The starting design is a 66-residue helical minibinder, modelled with its second and fourth helices against the target, an organic solvent tolerance-like N-terminal domain-containing protein from Bacillota. Every structure and binding effect described here is computed, and nothing has been measured.

Target sequence: MSAILAAAKAAAPVKADAVASASLVTDEASLIRAMSKDGTWIILFENDFTTDKELVLEGEFINKEKLDRKIALYTQDENKNVTGSFTLTAPKLTVKSPNTRIQNGTFKGDLYIEAPNVQLRGAKIEGNVYFLNQESQDTFNMDENSSVTGVMELKAE

Starting design: DREREILKAAGLSEEDQRIFMLLKDIRRSYLEKRGLGHLWDDFLAGRPSAELFSAFRDAIDDNFDN

Predicted starting complex, target first:
């Protein structure tokens, strides 16, 4: 006990580095903060989550000197094997963060894509996908393991 | 448990402790693959370092860059 306390005092300034890249969704407030400009480039889930709020993923984040953002609807082991996949349910999610990956789980609701270079990676959208401008549509990508149950269309000017 | 006690003494919030514990195996594996297992041993002995926590962040970024 006392040796742990002494070592912890010496290491106090380093705690921000240990978790600086990731937020964990545990409730509605943490979800909204994780998706805000005050969030992190990785947004982690460990369970399904449902909200009646319209969600906005915003901010520009950097991973390895590149723009990057991830909604990680999964857990994985140290060998990158997926160990759980989750469903985020909301009426609407608007993606304003460039280079966002939605990965290895399900978003249930309508997805509105405003930012360029958004990708689905092993992800299911149970709902519609609307592109809010031509660039977001032209730069959108989904891999062969992803799907959308509704329509995918350009919806705005 | 011991890791969580070390993190609590280091001043991490309950939320940050939970994130750390969720990703613990990823962090340990990253260090071992790079010959940095002694930093993990030091952590378990209650002697975390700035080098260790910088490597923990790098482990997360590398693991989730897929």
């Amino acid at each position: 006990m006392s040796a742990i306390l002494a070592a912890a005092k010496a290491a106090a300034p380093v705690k921000a580095d240990a978790v600086a890249s990731a937020s964990l969704v545990t409730d509605e407030a943490s979800l909204i903060r994780a998706m805000s400009k005050d969030g992190t480039w990785i947004i982690l889930f460990e369970n399904d989550f449902t909200t009646d709020k319209e969600l906005v993923l915003e901010g520009e984040f950097i991973n390895k000197e590149k723009l990057d953002r991830k909604i990680a609807l999964y857990t994985q082991d140290e060998n990158k094997n997926v160990t759980g996949s989750f469903t985020l349910t909301a009426p609407k999610l608007t993606v304003k963060s460039p280079n966002t990956r939605i990965q290895n789980g399900t978003f249930k609701g309508d997805l509105y894509i405003e930012a360029p270079n958004v990708q689905l990676r092993g992800a299911k959208i149970e709902g519609n996908v609307y592109f809010l401008n031509q660039e977001s549509q032209d730069t959108f990508n989904m891999d062969e393991n992803s799907s959308v149950t509704g329509v995918m269309e350009l919806k705005a000017e | 448990d011991r890791e969580r006690e070390i993190l609590k003494a280091a001043g991490l919030s309950e939320e940050d402790q939970r994130i750390f514990m969720l990703l613990k195996d990823i962090r340990r594996s990253y260090l071992e693959k790079r010959g940095l297992g002694h930093l993990w041993d030091d952590f378990l002995a209650g002697r975390p370092s700035a080098e260790l926590f910088s490597a923990f962040r790098d482990a997360i970024d590398d693991n989730f860059d897929n």

On the binder's second helix, Ile19 lies against the target's Val19 and the strand from Ala22 to Leu24, while Arg18 pairs with the target's Glu46. Near the end of the fourth helix, the binder's Phe64 rests among the target's Ile42, Leu44, Ala72 and Tyr74. Around it, the binder's Asp61, Asp62, Asp65 and Asn66 meet a polar patch that includes the target's Ser21, Lys64, Lys70 and Arg101.

Each variant carries replacements in the binder and is compared with the incumbent, the best design so far. Its replacements carry forward only if it becomes the incumbent.

What does Leu22Arg + Asp61Tyr do to the starting design?

Result: The variant is predicted to bind more weakly. Arg22 forms a salt bridge with the target's Glu46, but the binder's Arg18 loses its own, so one pairing merely displaces another. Tyr61 still touches the target's Trp41 but gives up the aspartate's hydrogen bonds to it and to Ser21, a plausible cost.

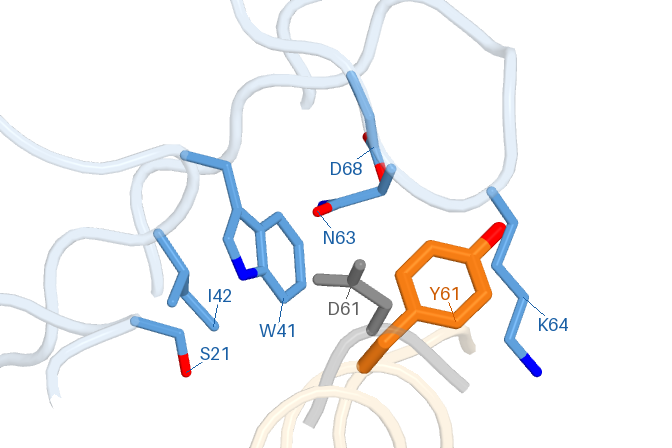
Asp61Tyr beside the target's Ser21, Trp41, Asn63 and Lys64, with the old side chain gray, the new one orange and target residues blue. Each close-up shows one of several predicted models, with close polar atoms joined by dashes; the text follows the consensus of the predictions, so the two can differ.

How does Arg47Leu + Asp62Glu + Asn66Pro fare?

Result: Predicted binding is weaker. Glu62 keeps the charge but loses the salt bridge to the target's Lys64, suggesting that reach matters here. Proline, with no polar side chain or backbone NH, drops Asn66's hydrogen bonds to the target's Lys70, Tyr74 and Gln103. Position 47 makes no lasting contact either way.

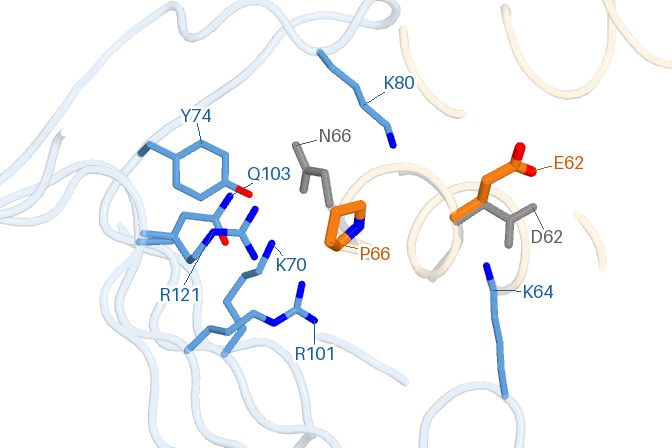
Asn66Pro and Asp62Glu near the target's Lys64, Lys70, Tyr74, Arg101 and Gln103.

What follows from Phe20Tyr + Arg27Lys + Phe56Met?

Result: This variant is expected to bind more weakly. Lys27 misses the arginine's hydrogen bond to the backbone of the target's Ala18, and the binder's Leu23 leaves the target's Leu44. Met56 still meets the target's Ala18, and position 20 stays peripheral. These modest changes identify no single cause.

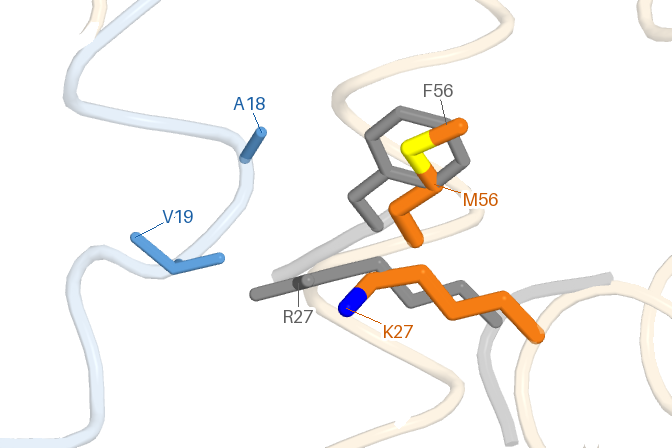
Arg27Lys and Phe56Met beside the target's Ala18 and Val19.

And Leu23Phe + Phe53Tyr + Asp61Glu?

Result: Predicted binding is about the same. Each replacement does much the same job as before: Phe23 contacts the target's Leu44, Tyr53 stays by its Val14, and Glu61 keeps the hydrogen bond to its Trp41, though not the one to Ser21.

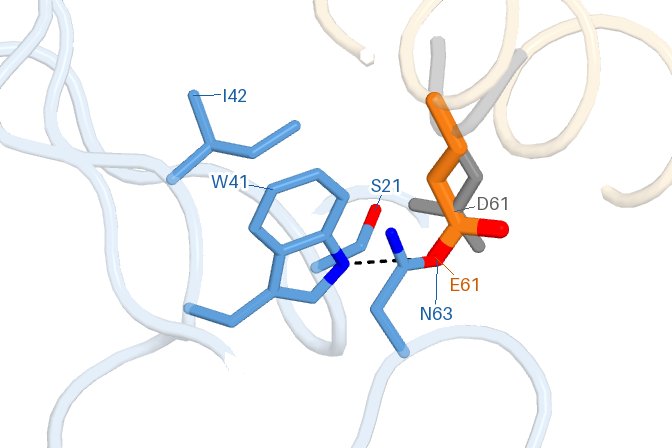
Asp61Glu with the target's Ser21, Trp41, Ile42 and Asn63.

Where does Leu12Ile + Phe64Tyr lead?

Result: The variant is predicted to bind about as tightly as the incumbent, in a shifted pose. Tyr64 keeps the phenylalanine's hydrophobic partners and also reaches the target's Gln76, so the site seems to accommodate a hydroxyl on the ring. Ile12 loses the leucine's contact with the target's Lys15.

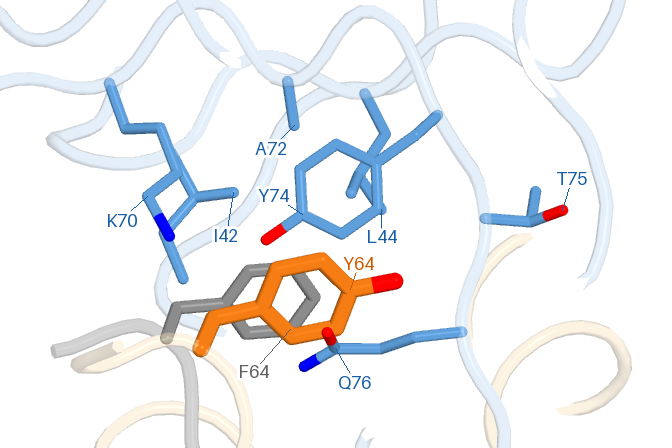
Phe64Tyr among the target's Ile42, Leu44, Ala72, Tyr74 and Gln76.

What happens with Glu15Asp + Arg27Phe + Arg57Ala?

Result: Little changes in predicted binding, although the pose moves. Positions 15 and 57 only graze the target before and after. Phe27 has no lasting contact, which suggests that the arginine's hydrogen bond to the target's Ala18 is dispensable.

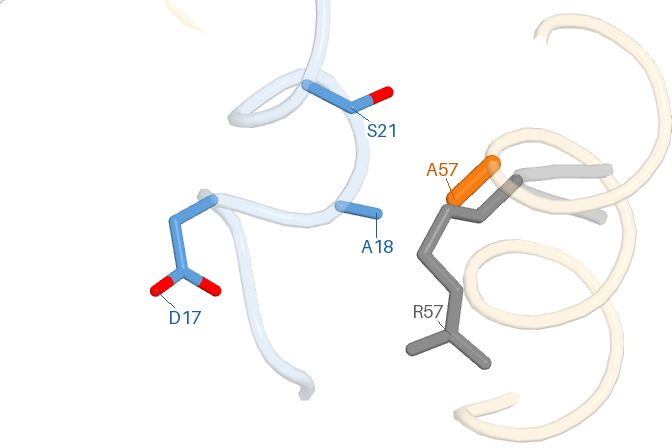
Arg57Ala near the target's Asp17, Ala18 and Ser21.

What should we expect of Phe64Leu + Asp65Ser?

Result: The variant is predicted to bind much more weakly. Leu64 keeps the target's Ile42 but loses Leu44, Ala72 and Tyr74; a branched chain apparently cannot cover what the flat ring does. Uncharged Ser65 also forfeits the salt bridges to the target's Lys64 and Arg101, so both replacements may contribute.

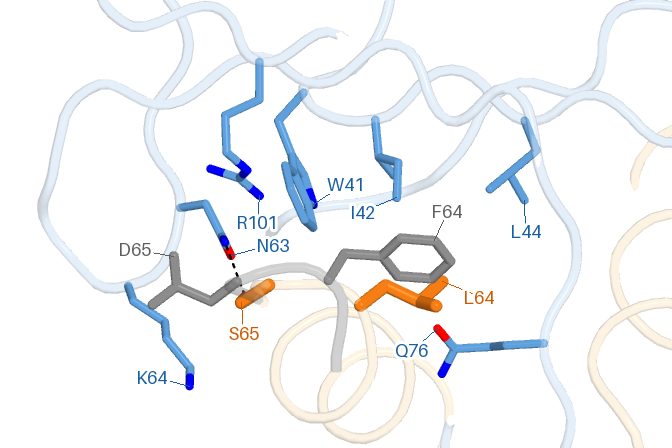
Phe64Leu and Asp65Ser with the target's Ile42, Leu44, Lys64, Gln76 and Arg101.

How about Phe53Tyr + Phe64Val?

Result: Predicted binding falls sharply. Little Val64 loses the whole hydrophobic cluster and the backbone hydrogen bond to the target's Lys70, and only brushes its Trp41. Tyr53 stays against the target's Ala18 and has already appeared in a neutral variant, making valine the likelier cause.

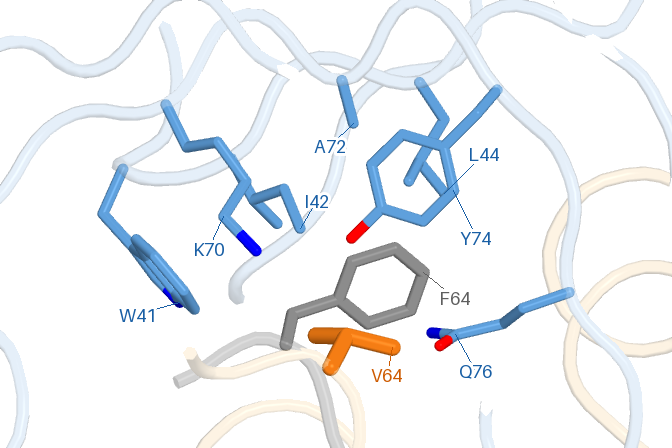
Phe64Val with the target's Trp41, Ile42, Leu44, Ala72 and Tyr74.

What comes of Glu5Ile + Arg47Phe + Asp65Asn?

Result: Weaker binding is predicted. Asn65 resembles aspartate in shape and keeps its hydrogen bonds, but cannot form salt bridges with the target's Lys64 and Arg101. That points to a role for the charge, which Phe47's new contact with the target's Ala7 apparently fails to offset. Position 5 stays clear of the interface.

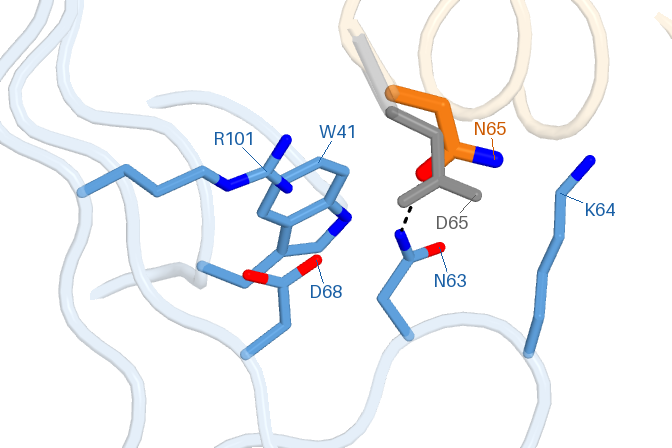
Asp65Asn beside the target's Asn63, Lys64, Asp68 and Arg101.

How does Leu22Val + Asp62Gln + Asp65Glu compare?

Result: It is modelled as binding more weakly. Neutral Gln62 loses its salt bridge to the target's Lys64, while Glu65 keeps that partner but loses the bridge to Arg101. The binder's Asn66 also sheds side-chain hydrogen bonds to the target's Lys70 and Tyr74. Val22 meets the target's Glu46, but the thinner polar network probably counts for more.

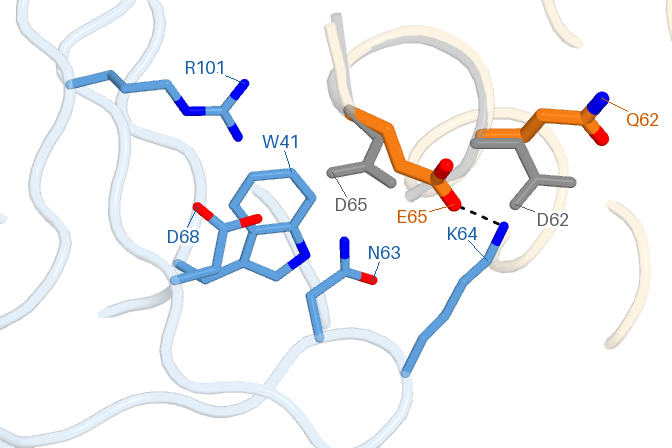
Asp65Glu and Asp62Gln near the target's Asn63, Lys64 and Arg101.

What is the effect of Ala9Ile + Ser49Arg + Asp61Tyr?

Result: The variant is predicted to bind far more weakly, with no reliable placement on the target, so its contacts cannot explain the drop. Tyr61 has now appeared in two weaker variants, but the extra bulk at positions 9 and 49, previously at or beyond the interface's edge, could also matter.

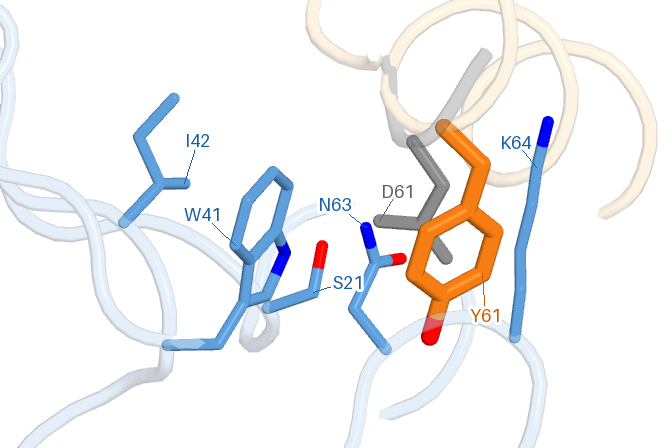
Asp61Tyr with the target's Ser21, Trp41, Asn63 and Lys64.

What does Phe53Trp + Asn66Asp bring?

Result: The variant is predicted to bind more tightly and becomes the incumbent. Asp66 forms salt bridges with the target's Lys70 and Arg101, where asparagine offered only hydrogen bonds, and an acid plausibly suits this basic patch. The broader ring of Trp53 adds the target's Lys15 to Val14 and Ala18. The gain belongs to the pair, and both carry forward.

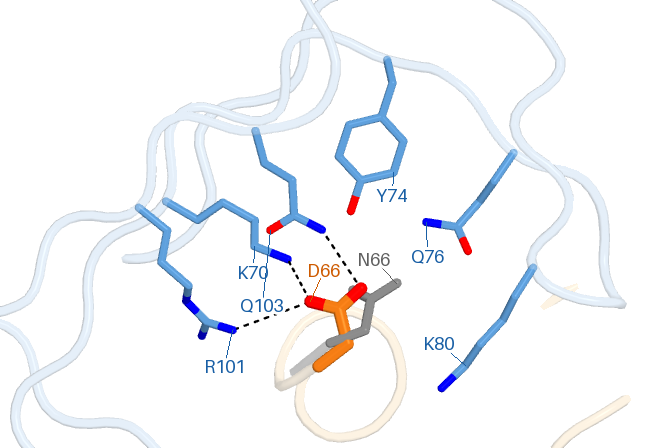
Asn66Asp among the target's Lys70, Lys80, Arg101 and Gln103.

On this incumbent, what does Ala10Leu + Asp16Pro do?

Result: Binding is expected to be weaker. Leu10 loses the alanine's backbone hydrogen bond to the target's Lys15, and Pro16 draws back from the target's Val19. Added bulk and a proline within the second helix may each disturb how this end sits.

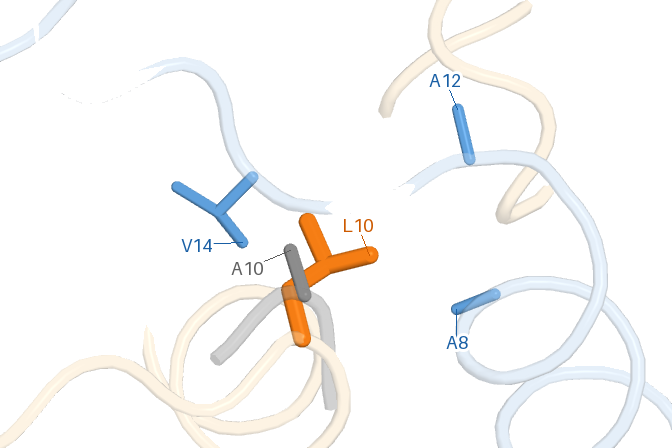
Ala10Leu near the target's Ala8, Ala12 and Val14, with the old binder laid onto the new pose.

And Trp53Phe + Asp62Trp?

Result: The prediction is for weaker binding. Phe53 keeps the tryptophan's partners, whereas Trp62 exchanges the salt bridge to the target's Lys64 for contacts with its Lys80. That loss recurs in every replacement of Asp62 and is the more visible explanation, though the smaller ring at 53 may contribute.

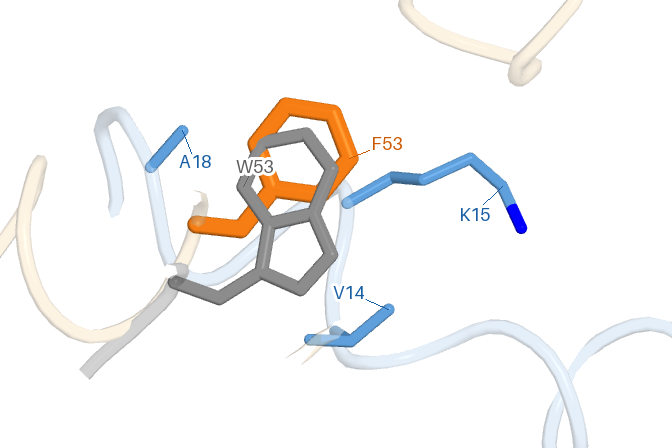
Trp53Phe beside the target's Val14, Lys15 and Ala18.

How does Asp16Asn + Arg27Phe + Ala50Ser turn out?

Result: Tighter binding is predicted, and this variant becomes the incumbent with all three replacements. Their own contacts do not explain it: Asn16 only skims the target, and Phe27 and Ser50 have no lasting partners. The second helix may settle better, since the binder's Glu15, Arg18 and Ile19 gain contacts with the target's Leu24 backbone, Thr26 and Leu44, respectively.

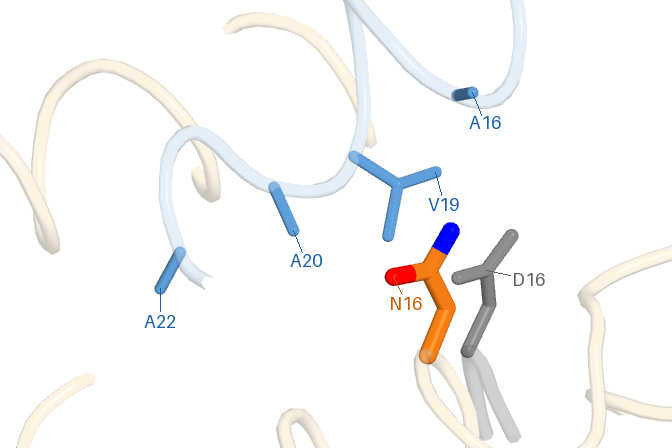
Asp16Asn near the target's Ala16, Val19, Ala20 and Ala22.

What happens with Ile19Tyr + Arg57Lys + Asp65Trp?

Result: This variant is predicted to bind much more weakly. Tyr19 makes hydrogen bonds to the target's backbone but abandons its Ser23, Leu24 and Leu44, a surface that seems to suit the compact isoleucine. Trp65 loses the salt bridge to the target's Lys64 and the hydrogen bond to its Asn63. Lys57's contact with the target's Val19 apparently compensates little.

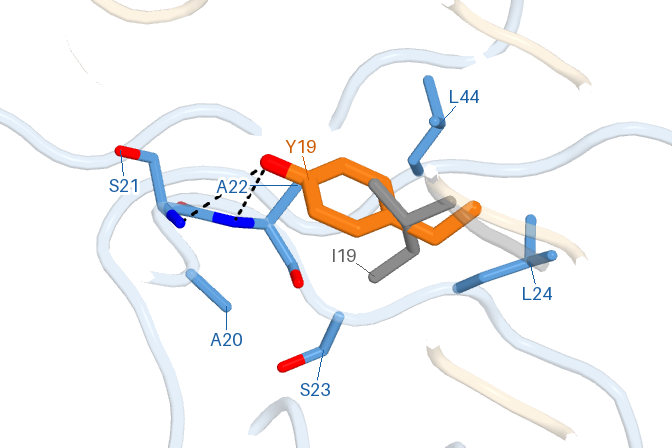
Ile19Tyr with the target's Ala20, Ser21, Ala22, Ser23, Leu24 and Leu44.

What about Leu12Phe + Asp65Glu?

Result: Predicted binding is essentially unchanged. Glu65 preserves the bonds to the target's Asn63, Lys64 and Arg101, and Phe12 picks up the target's Lys15. Either acid can evidently serve at 65 here, so the earlier drop with Glu65 may owe more to its companion replacements.

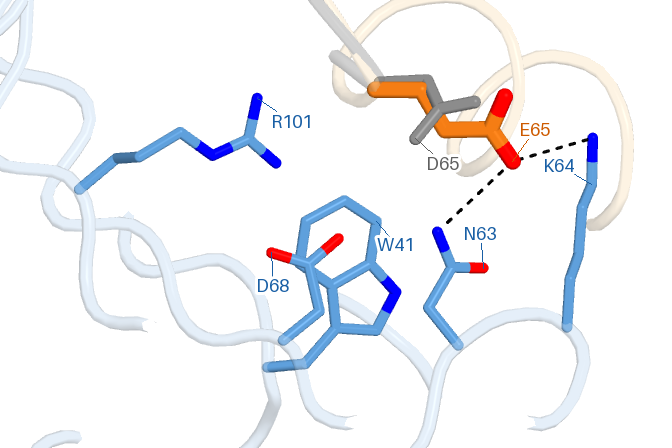
Asp65Glu beside the target's Asn63, Lys64, Asp68 and Arg101.

Where does Trp53Val + Ile60Phe take the design?

Result: A large loss of binding is predicted. Phe60 gains the target's Val19, Ala22, Ile42 and Leu44, but the binder's Asp61 loses its hydrogen bond to the target's Trp41. Val53 meets the target's Val14 and Ala18 instead of Val19. Crowding at 60 or the missing ring at 53 could be responsible; added hydrophobic contact is no guarantee of a better fit.

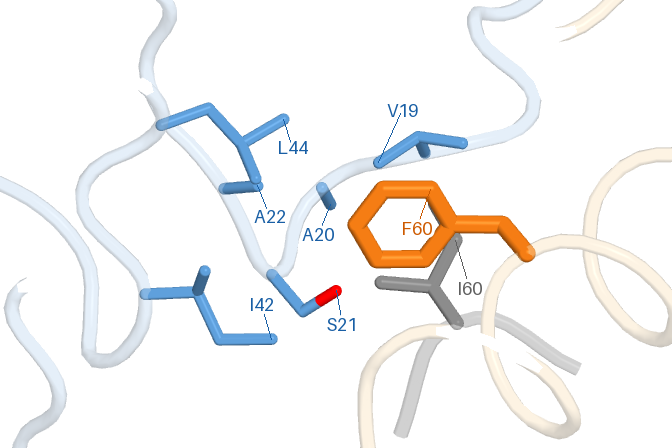
Ile60Phe among the target's Val19, Ala22, Ile42 and Leu44.

What does Glu15Ala + Phe64Leu + Asp66Glu do?

Result: The variant is predicted to bind more weakly. Leu64 again retains the target's Ile42 while losing Leu44, Ala72 and Tyr74, and Ala15 cannot make the glutamate's hydrogen bond to the target's Leu24 backbone. Glu66 keeps the incumbent's salt bridge, now with the target's Lys80, so the lost ring is the leading suspect.

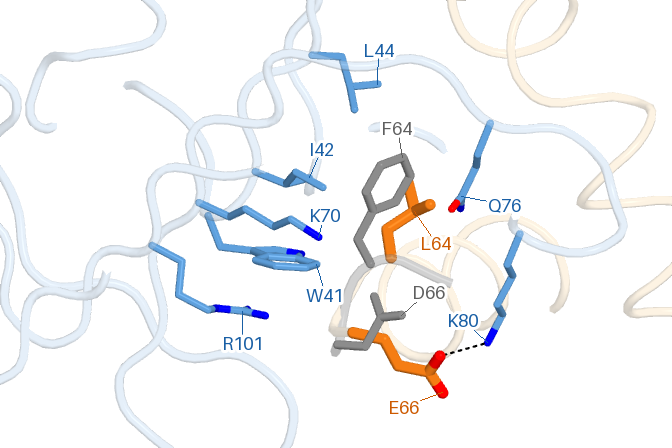
Phe64Leu and Asp66Glu with the target's Ile42, Leu44, Lys70, Lys80 and Arg101.

The best design overall is therefore the one carrying Asp16Asn + Arg27Phe + Ala50Ser + Phe53Trp + Asn66Asp. It is predicted to bind far more tightly than the starting design, with a confidently modelled interface.

Final design: DREREILKAAGLSEENQRIFMLLKDIFRSYLEKRGLGHLWDDFLAGRPSSELWSAFRDAIDDNFDD

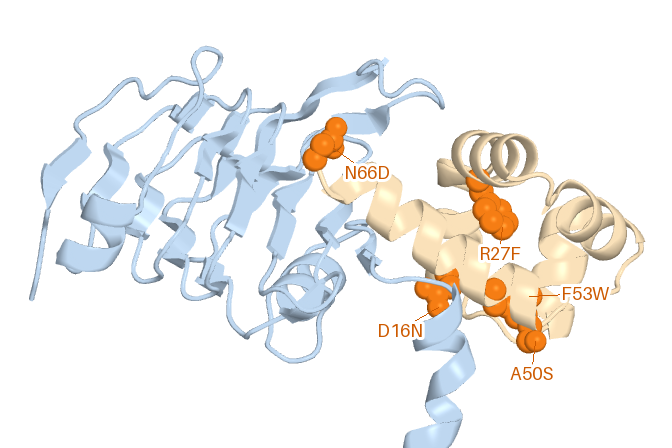
The whole final complex, with the target pale blue, the binder pale orange and side chains that differ from the start as orange spheres.

What, then, does this target want from a binder? Since replacements always came in groups, the answers are inferences. The predictions most clearly favor an aromatic ring at binder position 64, phenylalanine or tyrosine, covering the target's Ile42, Leu44, Ala72 and Tyr74. They also favor isoleucine at 19 along the target's Ala22 to Leu24, and an aromatic at 53, with tryptophan against the target's Val19 in the final model.

Around that core, they favor acids: one at 61 to hydrogen-bond with the target's Trp41, aspartate at 62 and either acid at 65 for its Lys64, and aspartate at 66 for the patch formed by its Lys70, Lys80 and Arg101. The binder's Glu15 and Arg18 add polar links to the target's Leu24 backbone and Glu46.

The predictions argue against shrinking position 64 to leucine or valine and against removing the charges at 61, 62 or 65. With less certainty, they also disfavor bulky rings at 19 or 60, valine at 53, and proline at 16 or 66.